Designing a nanobody against a GIY-YIG domain-containing protein

A tryptophan on a helix near the end of the chain is the most distinctive residue of this site on the target, a GIY-YIG domain-containing protein. The site also includes strands bearing hydrophobic and charged side chains, and a helical stretch from earlier in the chain. All structures and outcomes here are computed predictions, untested by experiment.

Target sequence: MNYTYILRCRDGSLYTGWTNNLEKRLACHNEGKGAKYTRARRPVELAYYETFQTKEEAMRREWEIKRMTRAGKILLIEKQWKSGKK

Starting nanobody sequence: EVQLLESGGGLVQPGGSLRLSCAASGFTFGYYPMSWVRQAPGKGPEWVSGIWSDGTTTYYADSVQGRFTISRDNSKNTLYLQMNSLRAEDTAVYYCARFLGFGKELLKEGKFRESRGQGTLVTVSS

Backbone model:
């Protein structure tokens, strides 16, 4: 499986990425081996993810999410959390 | 290995209160948001509440807003749910869950089962 994800950093900032192993990637970020942005802002936590069959789909979604404003990303995260129904 | 152990359930009268606890082990508790999910007899799981790892950003289902309070103590690897003004419709098995996705995605595809404990029964009855 392939994942597009958003992390919430210690300072409240949001980081978007993709991976084929969500648990391993989250640990990598928190060990300071993930990205320069998240290393300076540890600990980070998984805020959001979507699942895709292909790497290309996950990478396209990552690109789409990275183009969103912070407010847009927050709405995306909150919609996933607060929705009681599909 | 991830382990989640819920406790604090029991029989309570309508209008009463209970506090649930969830002891977590086998993962870095502070890296994950956590949630409470409940399942009434004969029904599917219902998301109840969620909390970020910072312990201050919280979310609630409309059905429990204003009555339930989620909290966590990262130094004790423990998640809590304070339930006040309990009603008969709150009767359910309550599960804590390691949050890997929220809402419909968590409930829809069985991912709830992969990230939850055994549950604790809350019965609200006269």
């Amino acid at each position: 499986m392939n994942y597009t994800y958003i992390l919430r950093c210690r300072d409240g900032s949001l980081y978007t990425g993709w991976t084929n192993n969500l648990e391993k990637r989250l640990a990598c970020h928190n060990e300071g081996k993930g990205a320069k942005y998240t290393r300076a802002r540890r600990p980070v936590e998984l805020a959001y993810y979507e699942t895709f069959q292909t790497k290309e789909e996950a990478m396209r979604r990552e690109w789409e999410i990275k183009r969103m404003t912070r407010a847009g990303k927050i709405l995306l995260i909150e919609k996933q959390w607060k929705s009681g129904k599909k | 290995e991830v382990q989640l152990l819920e406790s604090g359930g029991g029989l309570v009268q309508p209008g009463g209160s209970l506090r649930l606890s969830c002891a977590a082990s086998g993962f870095t508790f502070g890296y994950y948001p956590m949630s409470w999910v409940r399942q009434a007899p004969g029904k599917g799981p219902e998301w109840v509440s969620g909390i970020w790892s910072d312990g201050t950003t919280t979310y609630y289902a409309d059905s429990v807003q204003g009555r339930f309070t989620i909290s966590r103590d990262n130094s004790k690897n423990t998640l809590y749910l304070q339930m006040n003004s309990l009603r008969a419709e709150d009767t359910a098995v309550y599960y804590c869950a390691r949050f890997l996705g929220f809402g419909k995605e968590l409930l829809k595809e069985g991912k709830f089962r992969e990230s939850r404990g055994q549950g604790t029964l809350v019965t609200v009855s006269s």

The starting binder uses all three of its binding loops. CDR1 rests against target Leu26 and Asn30 and reaches the strand at Glu45 and Leu46. CDR2 spans the target from Arg8 and Glu45 to Trp81, while CDR3 meets target residues including Glu23, Tyr49, Gln80 and Trp81. Each round makes replacements in the best binder so far, called the parent, and is judged against it.

Round 1. Y31R+R98H+G101A is predicted to render the binder less potent at binding the target. In the parent, CDR1 Tyr31 lies against target Asn30, while in CDR3 Arg98 forms a salt bridge with target Glu23 and Gly101 grazes target Gln80. The variant cannot be placed reliably. A shorter, mostly neutral histidine would probably lose the salt bridge, but any of the replacements could be responsible. The parent stays.

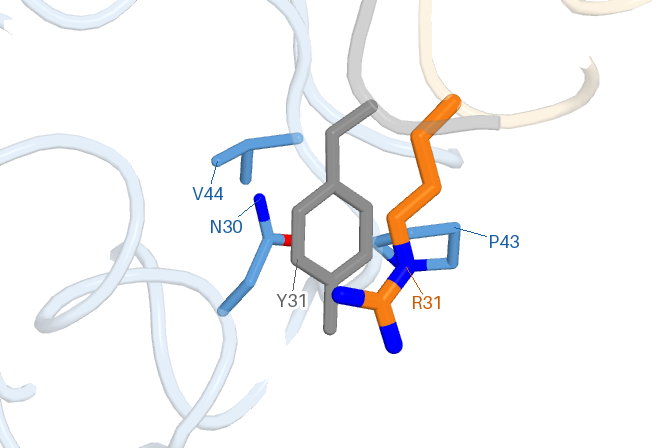
Y31R is shown with the old side chain in gray, the new one in orange, and target Asn30, Pro43 and Val44 in blue. Each close-up shows one of several predicted models, with close polar atoms joined by dashes; the description keeps to bonds found in a majority of the models.

Round 2. For R98Y+G103Y+K104L, predicted affinity is diminished versus the parent. These CDR3 replacements remove the charge that pairs with target Glu23, enlarge a glycine whose backbone hydrogen-bonds to that of target Gln80, and change the lysine lying against target Lys86. No dependable pose emerges, so lost charge pairing and a stiffer loop are only possible explanations. The variant is set aside.

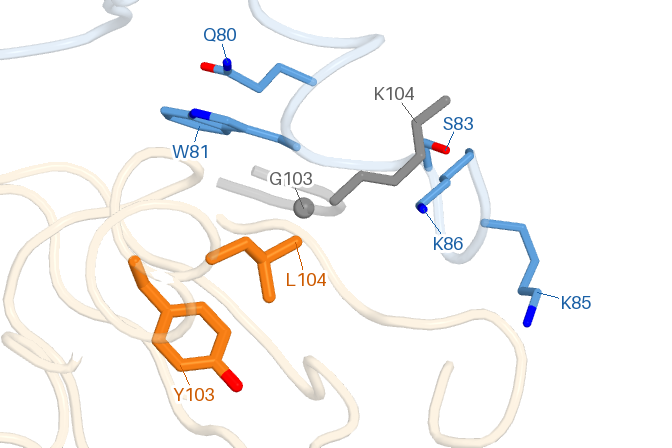
G103Y+K104L is laid onto the earlier design's pose, near target Gln80, Trp81 and Lys86.

Round 3. With G101M+F102W, the modelled binder appears to bind the target about as tightly. In CDR3, Met101 brushes target Tyr49 where glycine brushed Gln80, and Trp102 keeps the phenylalanine's contact with target Trp81 but not with Gln80. The added bulk finds no substantial new packing, which may be why it gains nothing. Neither replacement is kept.

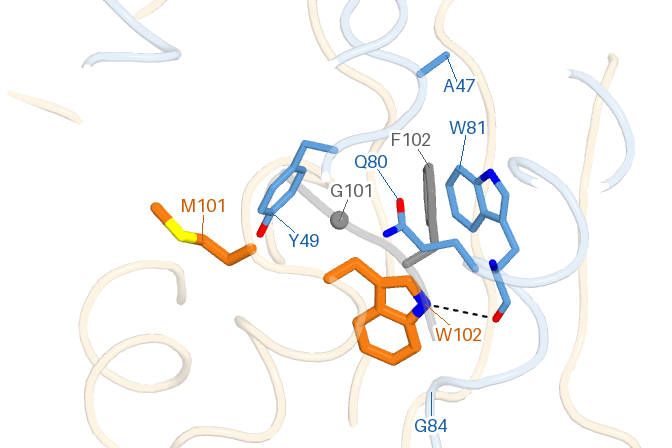
G101M+F102W is shown beside target Tyr49, Gln80 and Trp81.

Round 4. After W52D+G103T, the binder is expected to bind far more loosely. The parent's CDR2 Trp52 covers target Arg8, Glu45, Ala47, Ile77 and Trp81. Aspartate would give up most of that surface and bring a negative charge toward Glu45, while threonine at binder position 103 might disturb the backbone bond to target Gln80. Both ideas are inferences, since the variant's placement is uncertain. The parent is retained.

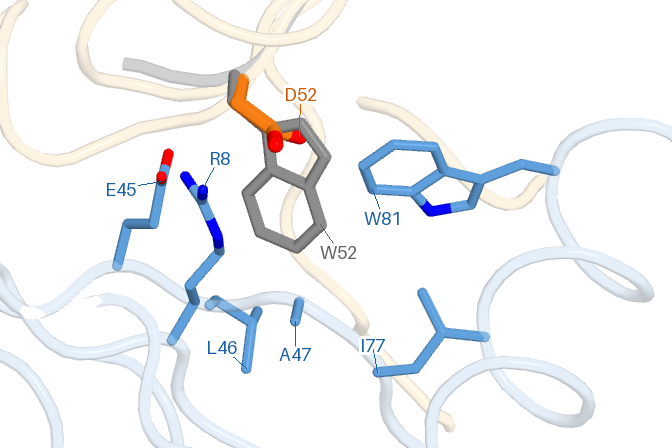
W52D is laid onto the earlier design's pose, among target Arg8, Glu45, Ala47, Ile77 and Trp81.

Round 5. L100W renders the binder more potent in predicted binding. The parent's CDR3 Leu100 touches target Leu46 and Tyr49 and makes a backbone hydrogen bond to the latter. Trp100 lies against target Gln80 instead, and the binder shifts. Its Phe99, Phe102 and Phe112 gain contacts with target Tyr49, Gly84 and Leu22 respectively, while its Tyr32 loses a hydrogen bond to target Glu23. This lone replacement earns the credit, perhaps because the larger ring seats the whole loop better. The variant becomes the parent.

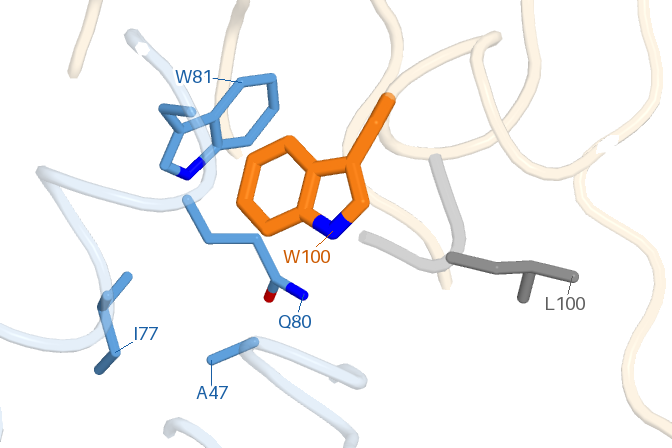
L100W is shown near target Ala47, Ile77, Gln80 and Trp81, with the old binder laid onto the new pose.

Round 6. Y32A+P33L+F112M leaves predicted affinity far below the parent's. In the parent's CDR1, Tyr32 meets target Leu26 and Pro33 meets target Trp81. Its CDR3 Phe112 nestles against target Leu22, Glu23, Leu46 and Tyr49, with a backbone hydrogen bond to Tyr3. Removing these rings plausibly spoils the fit to a largely hydrophobic surface, although there is no trustworthy pose to confirm it. None is carried forward.

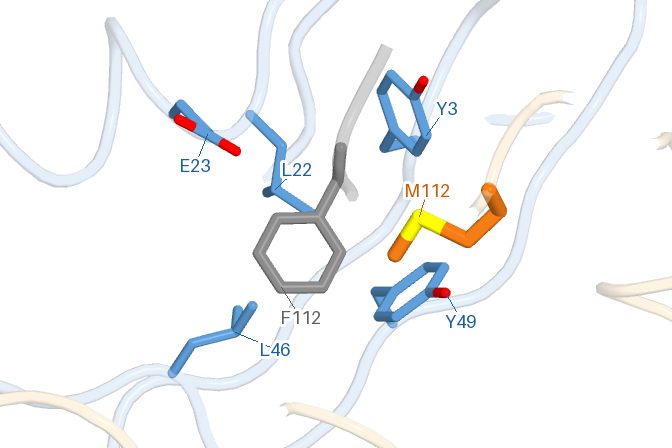
F112M is laid onto the earlier design's pose, beside target Tyr3, Leu22, Leu46 and Tyr49.

Round 7. With S53K+D54F+F99H, the binder is predicted to bind much less tightly. In the parent's CDR2, Ser53 hydrogen-bonds to target Glu45 and Asp54 pairs with target Arg8, while CDR3 Phe99 lies along the target strand from Leu46 to Tyr49. The new contacts cannot be read with confidence. Bulky residues may crowd the CDR2 turn, or polar histidine may suit the strand poorly. The parent stands.

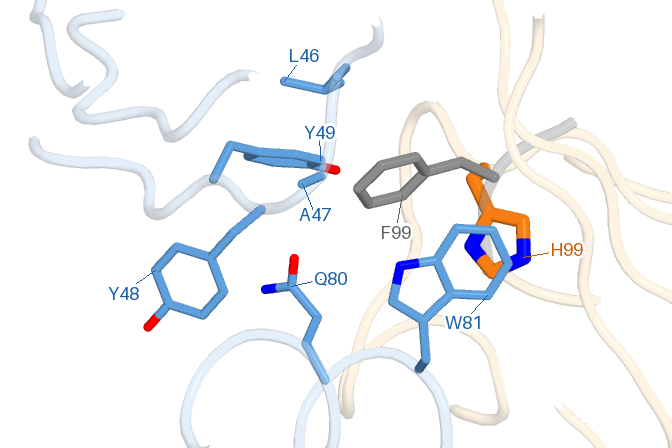
F99H is shown with target Leu46 through Tyr49, Gln80 and Trp81.

Round 8. After W52R+F102L, the modelled binder likely binds more loosely. Binder Arg52 trades the tryptophan's broad packing for a salt bridge with target Glu45, and sits against the like charge of target Arg8. Binder position 102 moves from target Gly84 to Tyr49. As the pose shifts, the binder loses the Asp54 salt bridge to target Arg8, along with contacts from Phe99 to target Ala47 and from Phe112 to target Leu22. These losses may outweigh the new ion pair, and the variant is dropped.

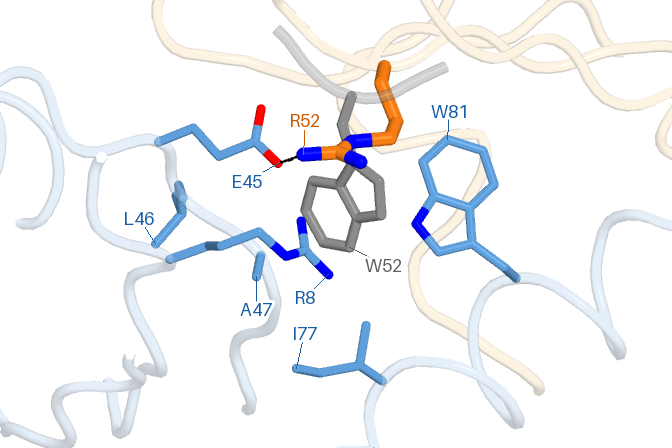
W52R is shown among target Arg8, Glu45, Ala47, Ile77 and Trp81.

Round 9. W52R+S53G+K104G is predicted to make the binder more potent. Its Arg52 again pairs with target Glu45 beside Arg8, and the shifted pose sheds the same contacts elsewhere as in round 8. This time binder Gly53 gives up the serine's hydrogen bonds to target Glu45, binder Asp54 gains a backbone bond to that glutamate despite their like charges, and binder Tyr59 gains a hydrogen bond to target Glu78. CDR3 position 104 has no stable contact before or after. The value of arginine thus seems to depend on its company, with a flexible neighbor perhaps letting CDR2 settle. All three replacements enter the parent.

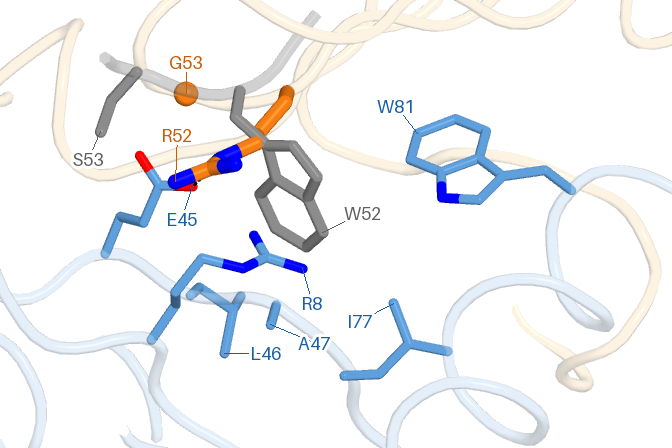
W52R+S53G is shown near target Arg8, Glu45 and Trp81.

Round 10. For L106H, predicted affinity stays about level with the parent's. CDR3 Leu106 has no lasting contact with the target, and histidine only skims target Tyr49, as might be expected of a peripheral position. A salt bridge from binder Asp62 to target Lys85 disappears without evident cost. The parent keeps its leucine.

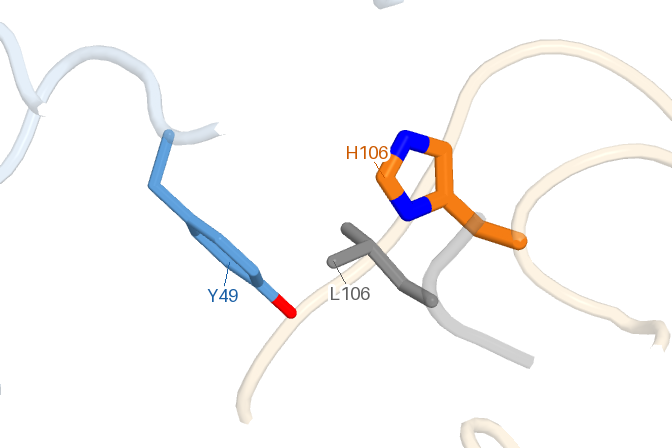
L106H is shown beside target Tyr49.

Round 11. With R52W+W100V+L106E, the modelled binder appears to bind far less tightly. By now the parent's Trp100 reaches from the target strand at Leu46 through Tyr49 to the helix at Gln80 and Trp81, hydrogen-bonding to Gln80. Valine holds none of these contacts, and binder Glu106 scarcely reaches target Tyr49. In a shifted pose, binder Trp52 recovers much of its old packing and Asp54 rejoins target Arg8, but polar links to target Glu45, Glu78 and Lys85 are lost. The missing ring at position 100 is a likely contributor, though it is not isolated here. The parent is unchanged.

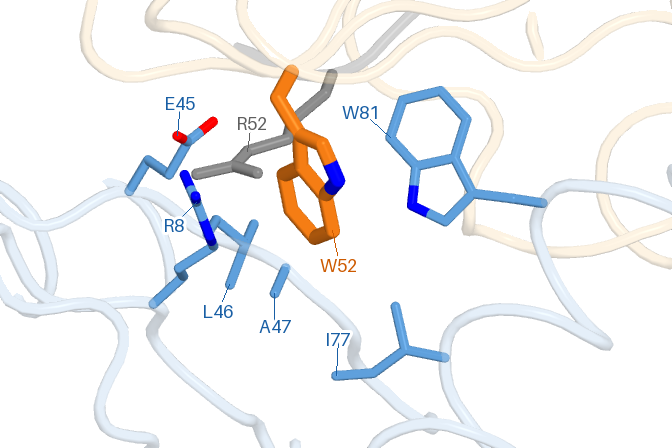
R52W is shown among target Arg8, Glu45, Ala47 and Ile77.

Round 12. After F102L+E105G, the binder is expected to bind tighter. In CDR3, Phe102 only grazes target Gln80, Lys82 and Ser83, and leucine makes no consistent contact. Binder position 105 exchanges a faint touch on target Thr51 for one on Ser83. Elsewhere, binder Arg52 switches its salt bridge from target Glu45 to Glu78. These contacts do not clearly explain the gain. Both replacements are carried forward.

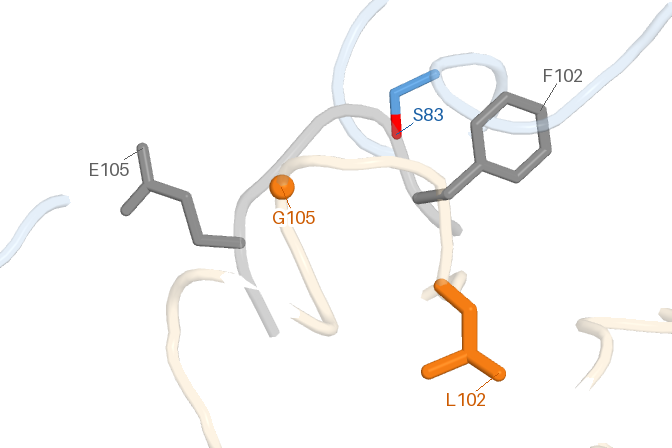
F102L+E105G is shown near target Ser83, with the old binder laid onto the new pose.

Round 13. D54N+F99G raises the binder's predicted potency. Its Asn54 keeps the backbone hydrogen bond to target Glu45 while removing a negative charge beside it, which plausibly relieves repulsion. Binder Gly99 surrenders the phenylalanine's packing against target Leu46 and Tyr49 and just brushes Trp81. Meanwhile, framework Trp47 gains contact with target Gly84, and binder Arg52 returns from target Glu78 to Glu45. The two effects cannot be separated, and both replacements join the parent.

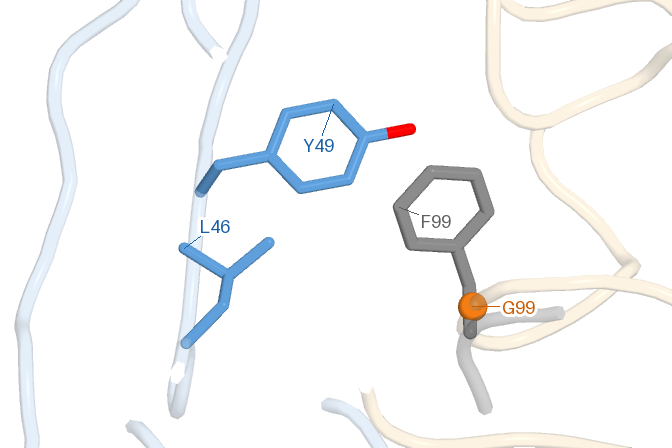
F99G is shown beside target Leu46 and Tyr49.

Round 14. For Y59R+R98K+L102D, computed affinity is greatly diminished versus the parent. Binder Arg59 forms a salt bridge with target Glu78 where tyrosine made a hydrogen bond, and Asp102 bonds to target Ser83 where leucine now rested on Gly84. Binder Lys98, however, loses the salt bridge to target Glu23 despite keeping a positive charge. The pose shifts, giving CDR1 hydrogen bonds to Glu23 but taking binder Trp47 off target Gly84 and Lys85. The new polar contacts apparently fail to repay these losses, and the parent stays.

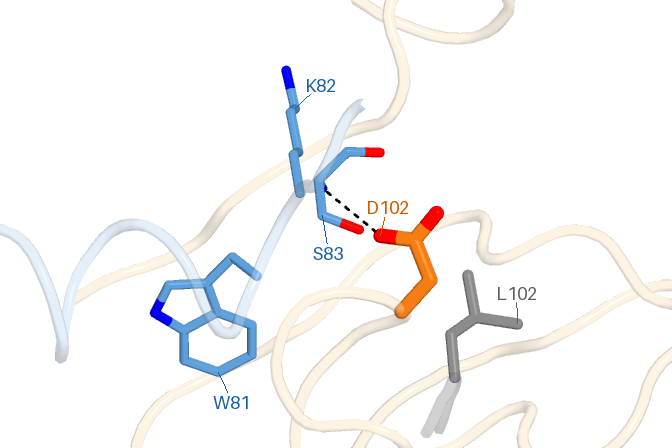
L102D is shown near target Trp81, Lys82 and Ser83, with the old binder laid onto the new pose.

Round 15. With G30H+K111Y, the binder is predicted to hold the target far less tightly. CDR1 position 30 hardly touches target Glu45 in either form. In CDR3, Tyr111 packs against and hydrogen-bonds to target Tyr49, where lysine had no regular partner, and Trp100 gains a hydrogen bond to target Gln80. Yet the binder moves, losing Trp47's contacts with target Gly84 and Lys85 and a backbone bond from Gly53 to target Glu45. Local gains may come at the expense of the wider fit. The variant is discarded.

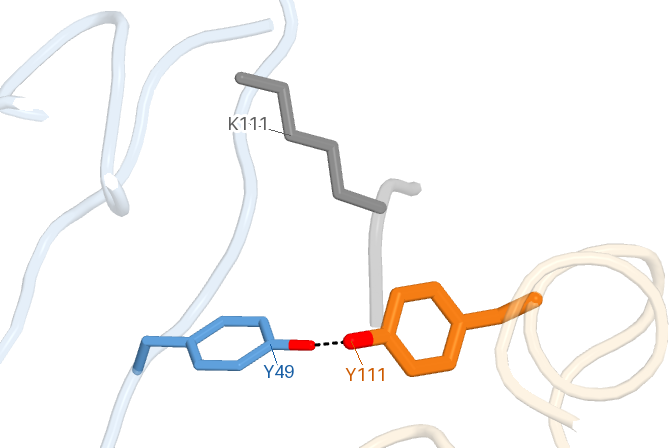
K111Y is shown beside target Tyr49, with the old binder laid onto the new pose.

Round 16. After R52W+N54D+W100P, the modelled binder likely binds much more loosely. Its Pro100 still touches target Ala47, Tyr49 and Trp81 but lacks the tryptophan's reach to Leu46, Tyr48 and Gln80. Binder Trp52 substitutes packing for the salt bridge to target Glu45, and Asp54 pairs with target Arg8 while again placing like charge near Glu45. Binder Trp47 slips from target Gly84 and Lys85 to Lys82, and Tyr59 loses its bond to target Glu78. Reduced coverage and poorer charge matching may both contribute. The parent is kept.

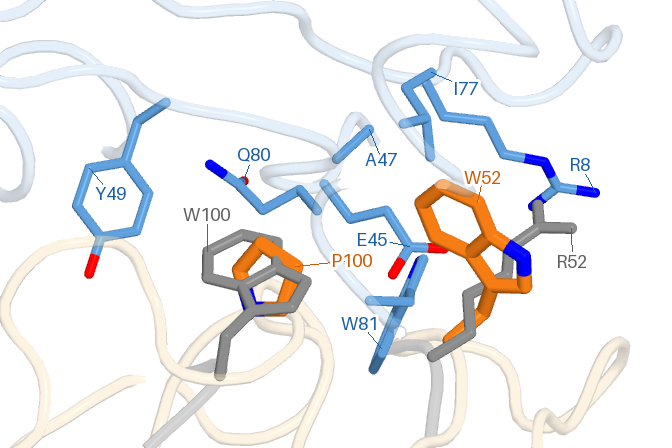
R52W+W100P is shown with target Arg8, Glu45, Ala47, Tyr49, Gln80 and Trp81.

The best design overall comes from round 13 and carries W52R+S53G+D54N+F99G+L100W+F102L+K104G+E105G. It is predicted to bind far better than the starting nanobody, and its interface is modelled with confidence.

Final sequence: EVQLLESGGGLVQPGGSLRLSCAASGFTFGYYPMSWVRQAPGKGPEWVSGIRGNGTTTYYADSVQGRFTISRDNSKNTLYLQMNSLRAEDTAVYYCARGWGLGGGLLKEGKFRESRGQGTLVTVSS

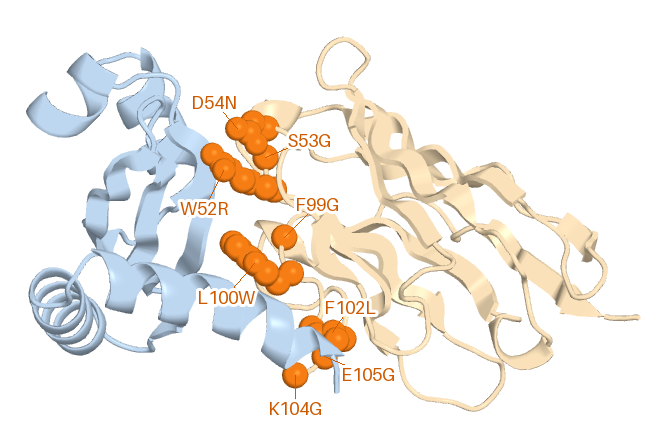
The whole final complex is shown with the target in pale blue, the binder in pale orange, and side chains that differ from the start as orange spheres.

For this target, the predictions favor a large aromatic side chain at binder position 100, where tryptophan spans the target's Leu46 to Tyr49 strand and its helical Gln80 and Trp81. This is the only gain traced to a single replacement. Binder Tyr31, Tyr32, Pro33 and Phe112 extend the packing with rings that together cover target Leu22, Leu26, Leu46, Tyr49 and Trp81.

Around that core, the favored binder has Arg98 opposite target Glu23, Tyr59 against target Glu78 and Trp81, and framework Trp47 against target Gly84 and Lys85. Its CDR2 meets target Glu45 with a positive Arg52, a small Gly53 and a neutral Asn54, although these are supported only in combination. The same caution applies to its Leu102 and its glycines at 99, 104 and 105.

The predictions disfavor combinations that shrink binder Trp100, replace Arg98 even with lysine, strip the rings from positions 32, 33 and 112, put an acid at 52, or add bulk at 53 and 54. They also argue against adding peripheral contacts that displace the binder from those it already makes.